Mutations in a minibinder against Bacillus FtsK

The target is the cell division protein FtsK from Bacillus.

Target sequence: MISSQTEEIIEIIYESAKQFVIEQQKVSVSFLQRRFRIGYTVAATIVDRLEEEGIVGPANVNLHPRDVLVKE

Starting minibinder sequence: MTKEEIAEELHEAGNKNFAIGPDLEAGKFVSIEEPLKLLDKLKKLAKKSKDKLQKKRIKALAIEVVADEYIQESFSKEQIEIAFKYFKAVINV

Folding the sequences together gives this model.
């Protein structure tokens, strides 16, 4: 379950997380947890939304950290 | 377990995986038992979950546990093979 406080945190940092991911050209949940000092659920939700938006690829044990599908 | 209870357990598992990870010097895996316990917990959560998206997230965390470069660097080939067997048990739920 995602609390209203969790949603507020995501709204504040999502665009910064997206920019960070595009710049790094890789992502994992732990990368976001470390960079933004956030818990698992916030970070995992951000990664899920980046995947839904087409920014990052799906989880794949043979391709980890995940590929970023947008160049820059 | 309810979907919410499983989500709480998954949150704790994800934070534990992060705490064991490479950016914490004290978080170097002291033994392969820690990631194996985590993978076994994820298997149990995946079996209990009735939500397709929650199962997907549980399996994604299992990928992060076993594919972490830190684990690949910290343990023998034989130990990593055991961890991969545990990982497969999660994925095959």
């Amino acid at each position: 379950m995602i609390s209203s406080q969790t949603e507020e945190i995501i709204e504040i940092i999502y665009e910064s997380a997206k920019q960070f991911v595009i710049e790094q050209q890789k992502v994992s949940v732990s990368f976001l947890q470390r960079r933004f000092r956030i818990g698992y659920t916030v970070a995992a939700t951000i990664v899920d939304r980046l995947e839904e938006e087409g920014i990052v690829g799906p989880a794949n044990v043979n391709l980890h950290p995940r590929d970023v599908l947008v160049k820059e | 377990m309810t979907k919410e209870e499983i989500a709480e357990e998954l949150h704790e598992a994800g934070n534990k995986n992060f705490a064991i990870g490479p950016d914490l010097e004290a978080g170097k895996f002291v033994s392969i038992e820690e990631p194996l316990k985590l993978l076994d917990k994820l298997k149990k959560l995946a079996k209990k979950s009735k939500d397709k998206l929650q199962k997907k997230r549980i399996k994604a965390l299992a990928i992060e546990v076993v594919a972490d470069e830190y684990i690949q660097e910290s343990f023998s080939k034989e130990q990593i093979e055991i961890a991969f067997k545990y990982f497969k048990a999660v994925i095959n739920v």

None of these binders has been made or assayed, so all structures and effects on binding are computed predictions.

1. The first mutant carries E64F and scores far below the starting design, which is the initial template (the best design so far). In binder helix 3, E64 lies against target S28, V29 and H64 and hydrogen bonds to the V29 backbone. The mutant cannot be placed reliably on FtsK. A phenylalanine ring cannot form that bond, which probably contributes to the loss.

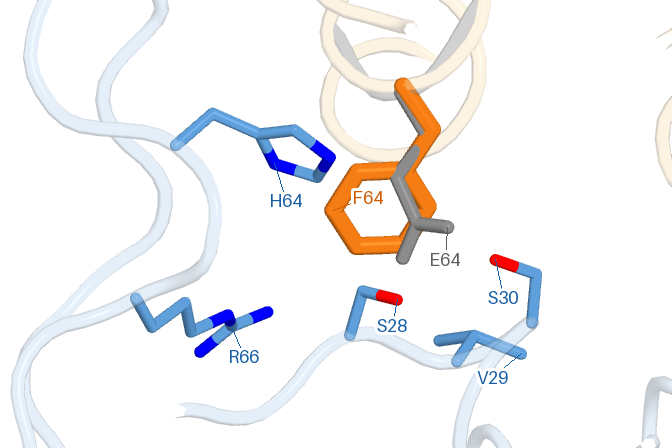
E64F is overlaid on the template's pose, with the old side chain gray, the new one orange, and target S28, V29, S30, H64 and R66 blue. Dashes in these pictures mark polar contacts in a single prediction; the text goes by what most predictions agree on, which may be fewer bonds.

2. With E4I, predicted affinity decreases sharply. Binder E4, in helix 1, has no consistent contact with the target, and the mutant's binding mode is uncertain. The contacts do not explain this result.

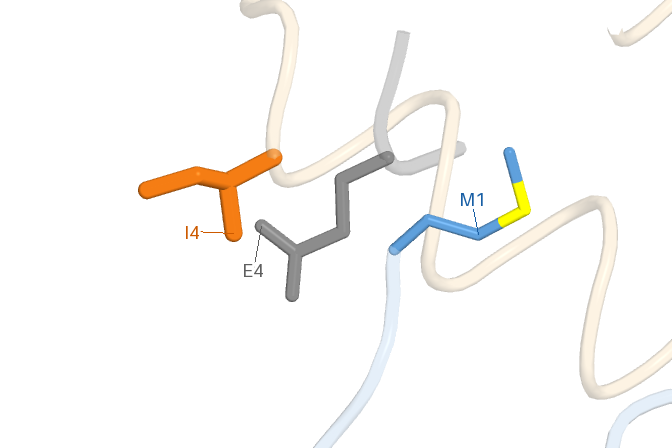
E4I is shown with target M1.

3. E64S is predicted to be very damaging. No dependable model of the complex emerges. Serine can form hydrogen bonds, but it is uncharged and may be too short to reach the backbone of target V29 as glutamate does.

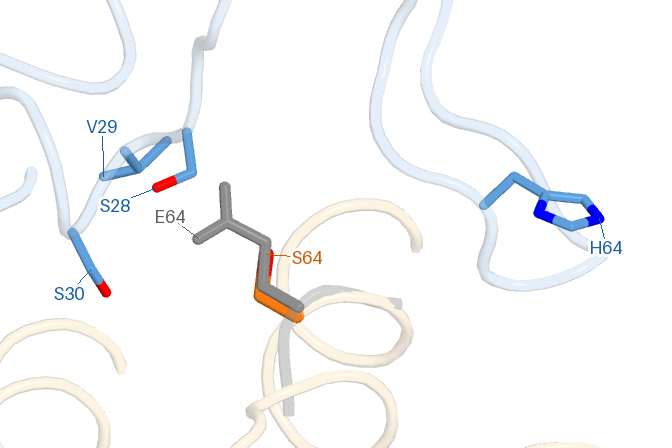
E64S is shown with target S28, V29, S30 and H64.

4. The double mutant L10Y+N15Y scores far below the template. In binder helix 1, L10 rests against target Y40, while N15 hydrogen bonds to target Q33 and the Y40 backbone. Bulky tyrosines could crowd this region, but the mutant's position on FtsK is unresolved, and neither mutation can be blamed individually.

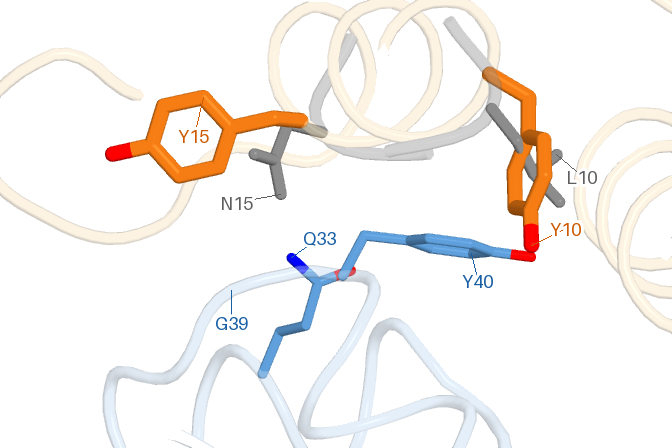
L10Y+N15Y is shown with target Q33, G39 and Y40.

5. For L10K, predicted affinity is much lower. The template's leucine offers a branched, nonpolar surface to the ring of target Y40. A flexible, charged lysine presumably covers that ring poorly, although the modelled complex is too uncertain to show this.

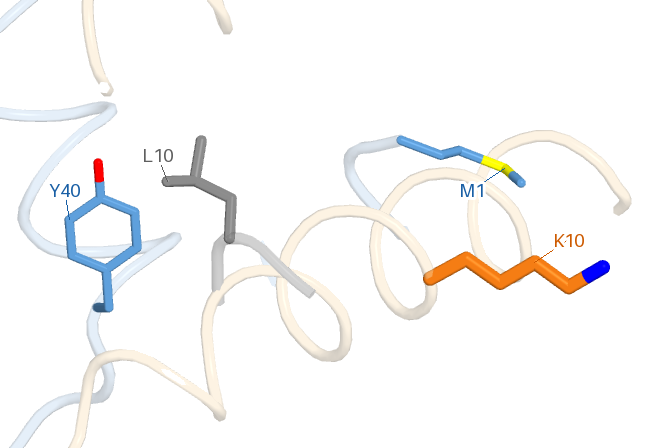
L10K is overlaid on the template's pose, with target M1 and Y40.

6. G14F is predicted to be highly damaging. Binder G14, in helix 1, only grazes target Q33 and Y40, and the mutant has no reliable placement. Having no side chain may let the helix approach the target closely here, whereas a phenyl ring could hold it away.

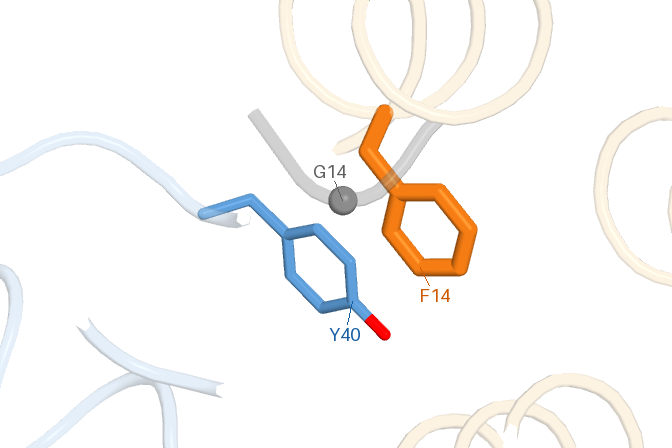
G14F is overlaid on the template's pose, with target Y40.

7. H11Y brings a large decrease in predicted affinity. Binder H11, also in helix 1, hydrogen bonds to target T41. Tyrosine carries its polar group farther from the backbone and may be unable to reproduce this geometry, though the mutant's own contacts cannot be assigned with confidence.

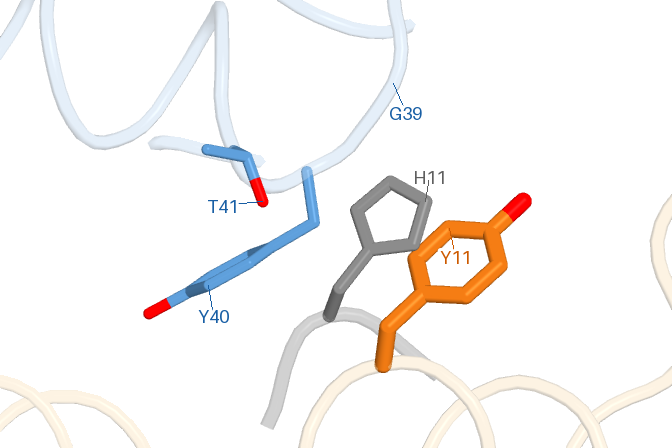
H11Y is overlaid on the template's pose, with target G39, Y40 and T41.

8. L10V scores below the template. Valine still meets target Y40, but contacts shift elsewhere. Binder H11 and V66 now touch target G39 and L63, respectively, and binder D23 hydrogen bonds to target S30, while binder E64 and A67 lose target H64. Keeping a nonpolar side chain appears less costly than introducing lysine, but leucine's extra length probably fits Y40 better.

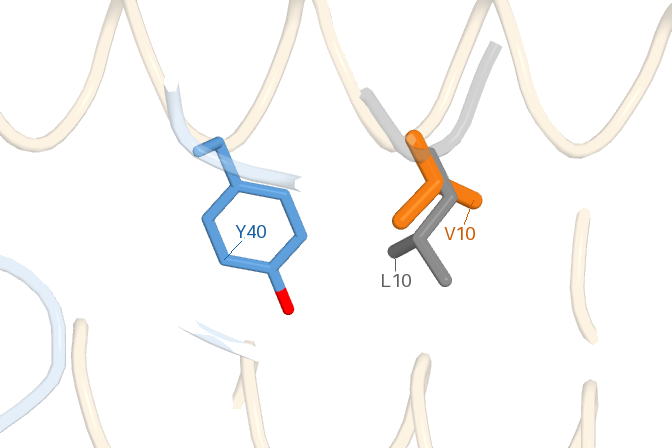
L10V is shown with target Y40.

9. With E64D, predicted affinity is lower. The decrease is smaller than with phenylalanine or serine, though the bound arrangement is again uncertain. Aspartate keeps the carboxylate on a chain shorter by one methylene group, which suggests that both charge and reach matter near the backbone of target V29.

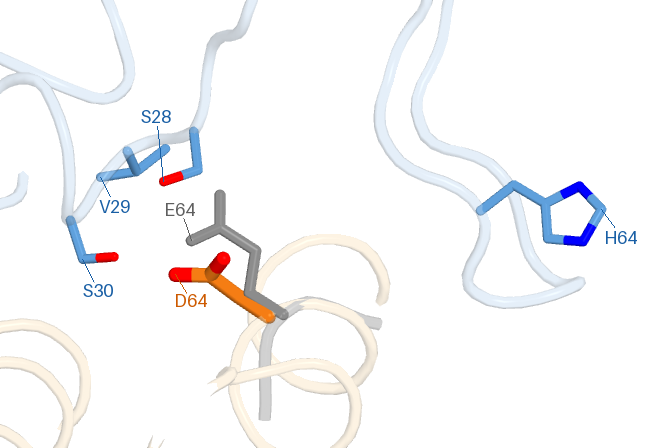
E64D is shown with target S28, V29, S30 and H64.

10. F84K is predicted to be advantageous, and this mutant becomes the template. In binder helix 5, F84 only brushes target V61, whereas K84 lies against target L63 in the same loop. Binder I63, V66 and A67 also gain contact with target L63, while binder E64 and A67 lose target H64. Lysine's methylene groups can cover a leucine while its charged tip stays in water, so the gain may reflect a better fit around this loop.

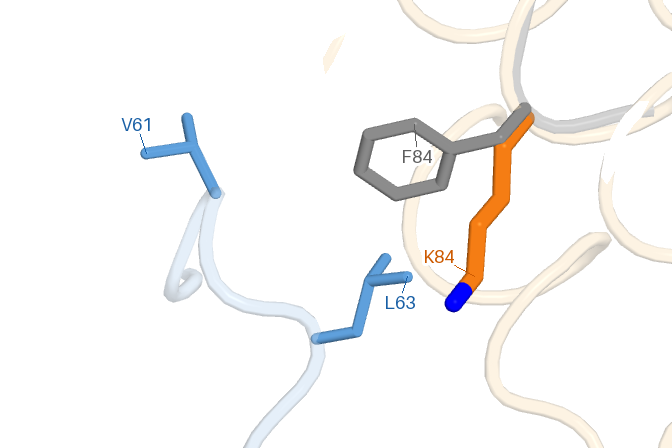
F84K is shown with target V61 and L63.

11. For N15D+R57L, predicted affinity decreases steeply. In the template, R57 of binder helix 3 lies along target Y40 and A44, hydrogen bonds to target T45 and forms a salt bridge with target D48. Leucine can make neither polar interaction. Aspartate, for its part, lacks the amide donor that binder N15 can offer near target Q33 and the Y40 backbone. The mutant yields no trustworthy complex, and either mutation or both could be responsible.

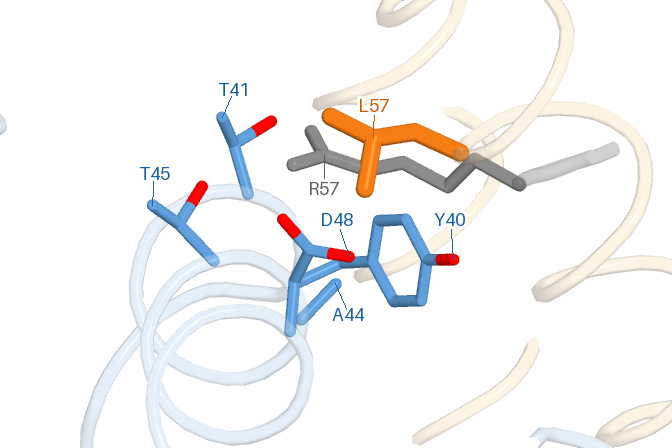
R57L is shown with target Y40, T41, A44, T45 and D48.

12. The H11L mutant scores far below the template. Leucine gives up the hydrogen bond to target T41 and settles against target Y40. Neither this nonpolar contact nor a new salt bridge between binder E69 and target K26 compensates. Taken with H11Y, the result suggests that this position needs a precisely placed hydrogen bonding group.

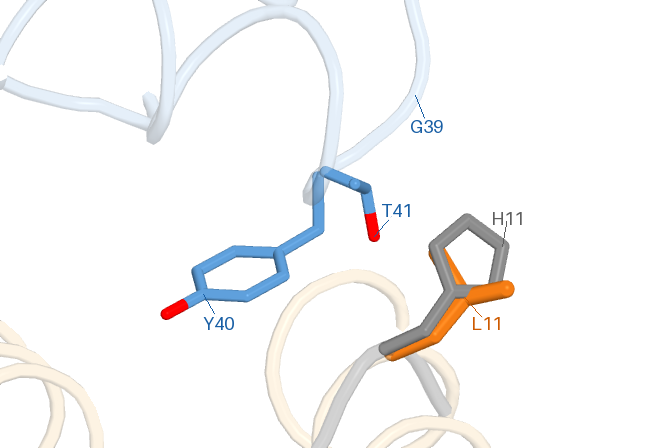
H11L is shown with target G39, Y40 and T41.

13. With F18A+G21I, predicted affinity increases, and both mutations join F84K in the template. In binder helix 1, F18 covers target S30, Q33 and R34. The smaller A18 retains S30 and Q33, while I21 takes over R34 from a position where glycine had no lasting contact. Binder H11 also gains target G39, and binder I63 loses target L63. The pair may cover this surface more comfortably than a single large ring, but their separate contributions are unknown.

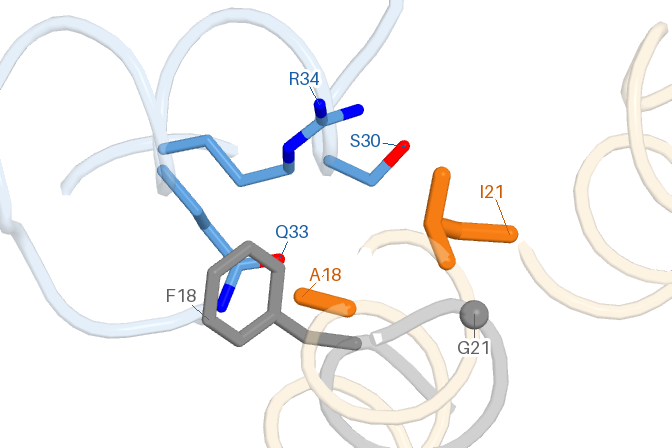
F18A+G21I is shown with target S30, Q33 and R34.

14. E64V is predicted to be severely damaging. In the current template, binder E64 sits against target S28 and V29 and hydrogen bonds to the backbone of target V29 and S30. Valine makes only glancing contact with S30, and binder H11 loses its bond to the backbone of target T41. A short nonpolar side chain probably leaves the backbone groups that glutamate engaged without a partner.

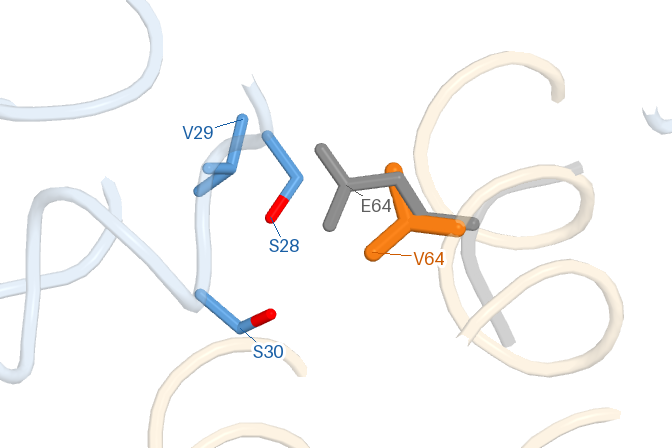
E64V is shown with target S28, V29 and S30.

15. For E64T, predicted affinity is far lower. Threonine only skims target S28 and S30, and its hydroxyl does not replace glutamate's hydrogen bonds to the target backbone. As with serine, polarity seems insufficient without length and negative charge.

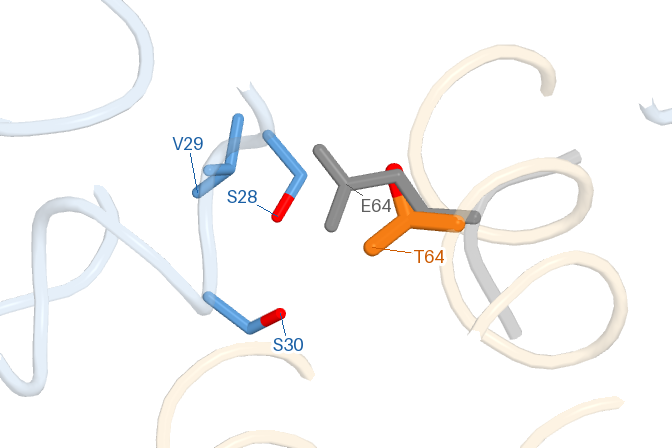
E64T is shown with target S28, V29 and S30.

16. P22E scores above the template and is carried forward. In binder helix 1, P22 hardly reaches target R34, whereas E22 forms a salt bridge with target R37. The gain comes even though binder A18 loses contact with target S30 and binder K56 loses its salt bridge to target E51. A negative charge probably complements these arginines, and replacing proline may also favor the helix.

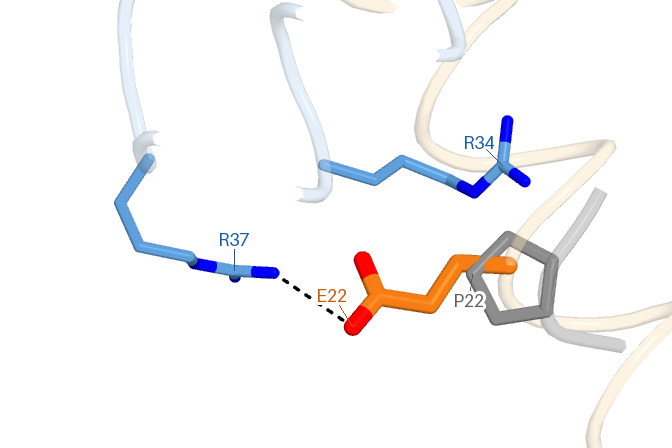
P22E is shown with target R34 and R37.

17. E22D is predicted to be tolerated, scoring about level with the template, which keeps E22. The salt bridge to target R37 gives way to one with target R34, against which the aspartate also rests. With either arginine available as a partner, charge appears to matter more than length at this position.

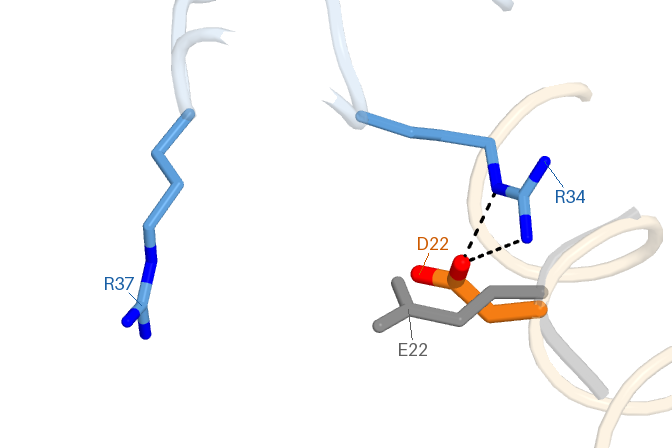
E22D is shown with target R34 and R37.

The best design overall is mutant 16, which carries F18A+G21I+P22E+F84K and scores far above the starting design, with a confidently predicted interface.

Its sequence is: MTKEEIAEELHEAGNKNAAIIEDLEAGKFVSIEEPLKLLDKLKKLAKKSKDKLQKKRIKALAIEVVADEYIQESFSKEQIEIAKKYFKAVINV

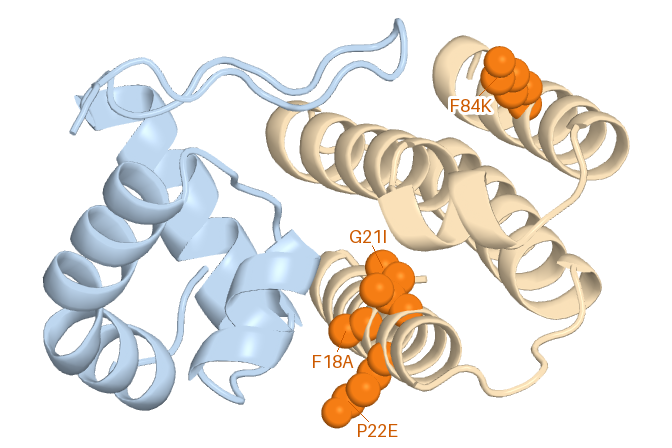
The final complex shows the target in pale blue and the binder in pale orange, with side chains that differ from the start as orange spheres.

The predictions favor a binder that keeps well-placed polar groups around two parts of FtsK. At the backbone of target V29 and S30, they favor glutamate at binder position 64, where aspartate is damaging and every uncharged replacement tried is more so. Around target Y40 and T41, they favor a binder with histidine at 11 for hydrogen bonding, leucine at 10 for nonpolar contact, and glycine over a bulky ring at 14. Binder N15 bonds to target Q33 and Y40, and binder R57 to target T45 and D48. Both seem worth keeping, although each is changed only in a double mutant.

Elsewhere, the predictions favor an acidic side chain of either length at binder position 22, facing target R34 and R37; binder E25 also pairs with R34 in the final model. Nearby, the small A18 and the branched I21 of the binder are favored together. The target loop from A59 to L63 is covered by hydrocarbon surface from binder I63, V66, A67, F87 and K84, with lysine preferred to phenylalanine at 84.

The changes to avoid are shortening or neutralizing binder E64, exchanging the hydrogen bond of H11 for nonpolar contact, adding a large side chain at G14, and putting a shorter or positively charged residue in place of L10. Binder E4 is also best retained, since a mutation at a position without steady target contact can still greatly lower predicted affinity.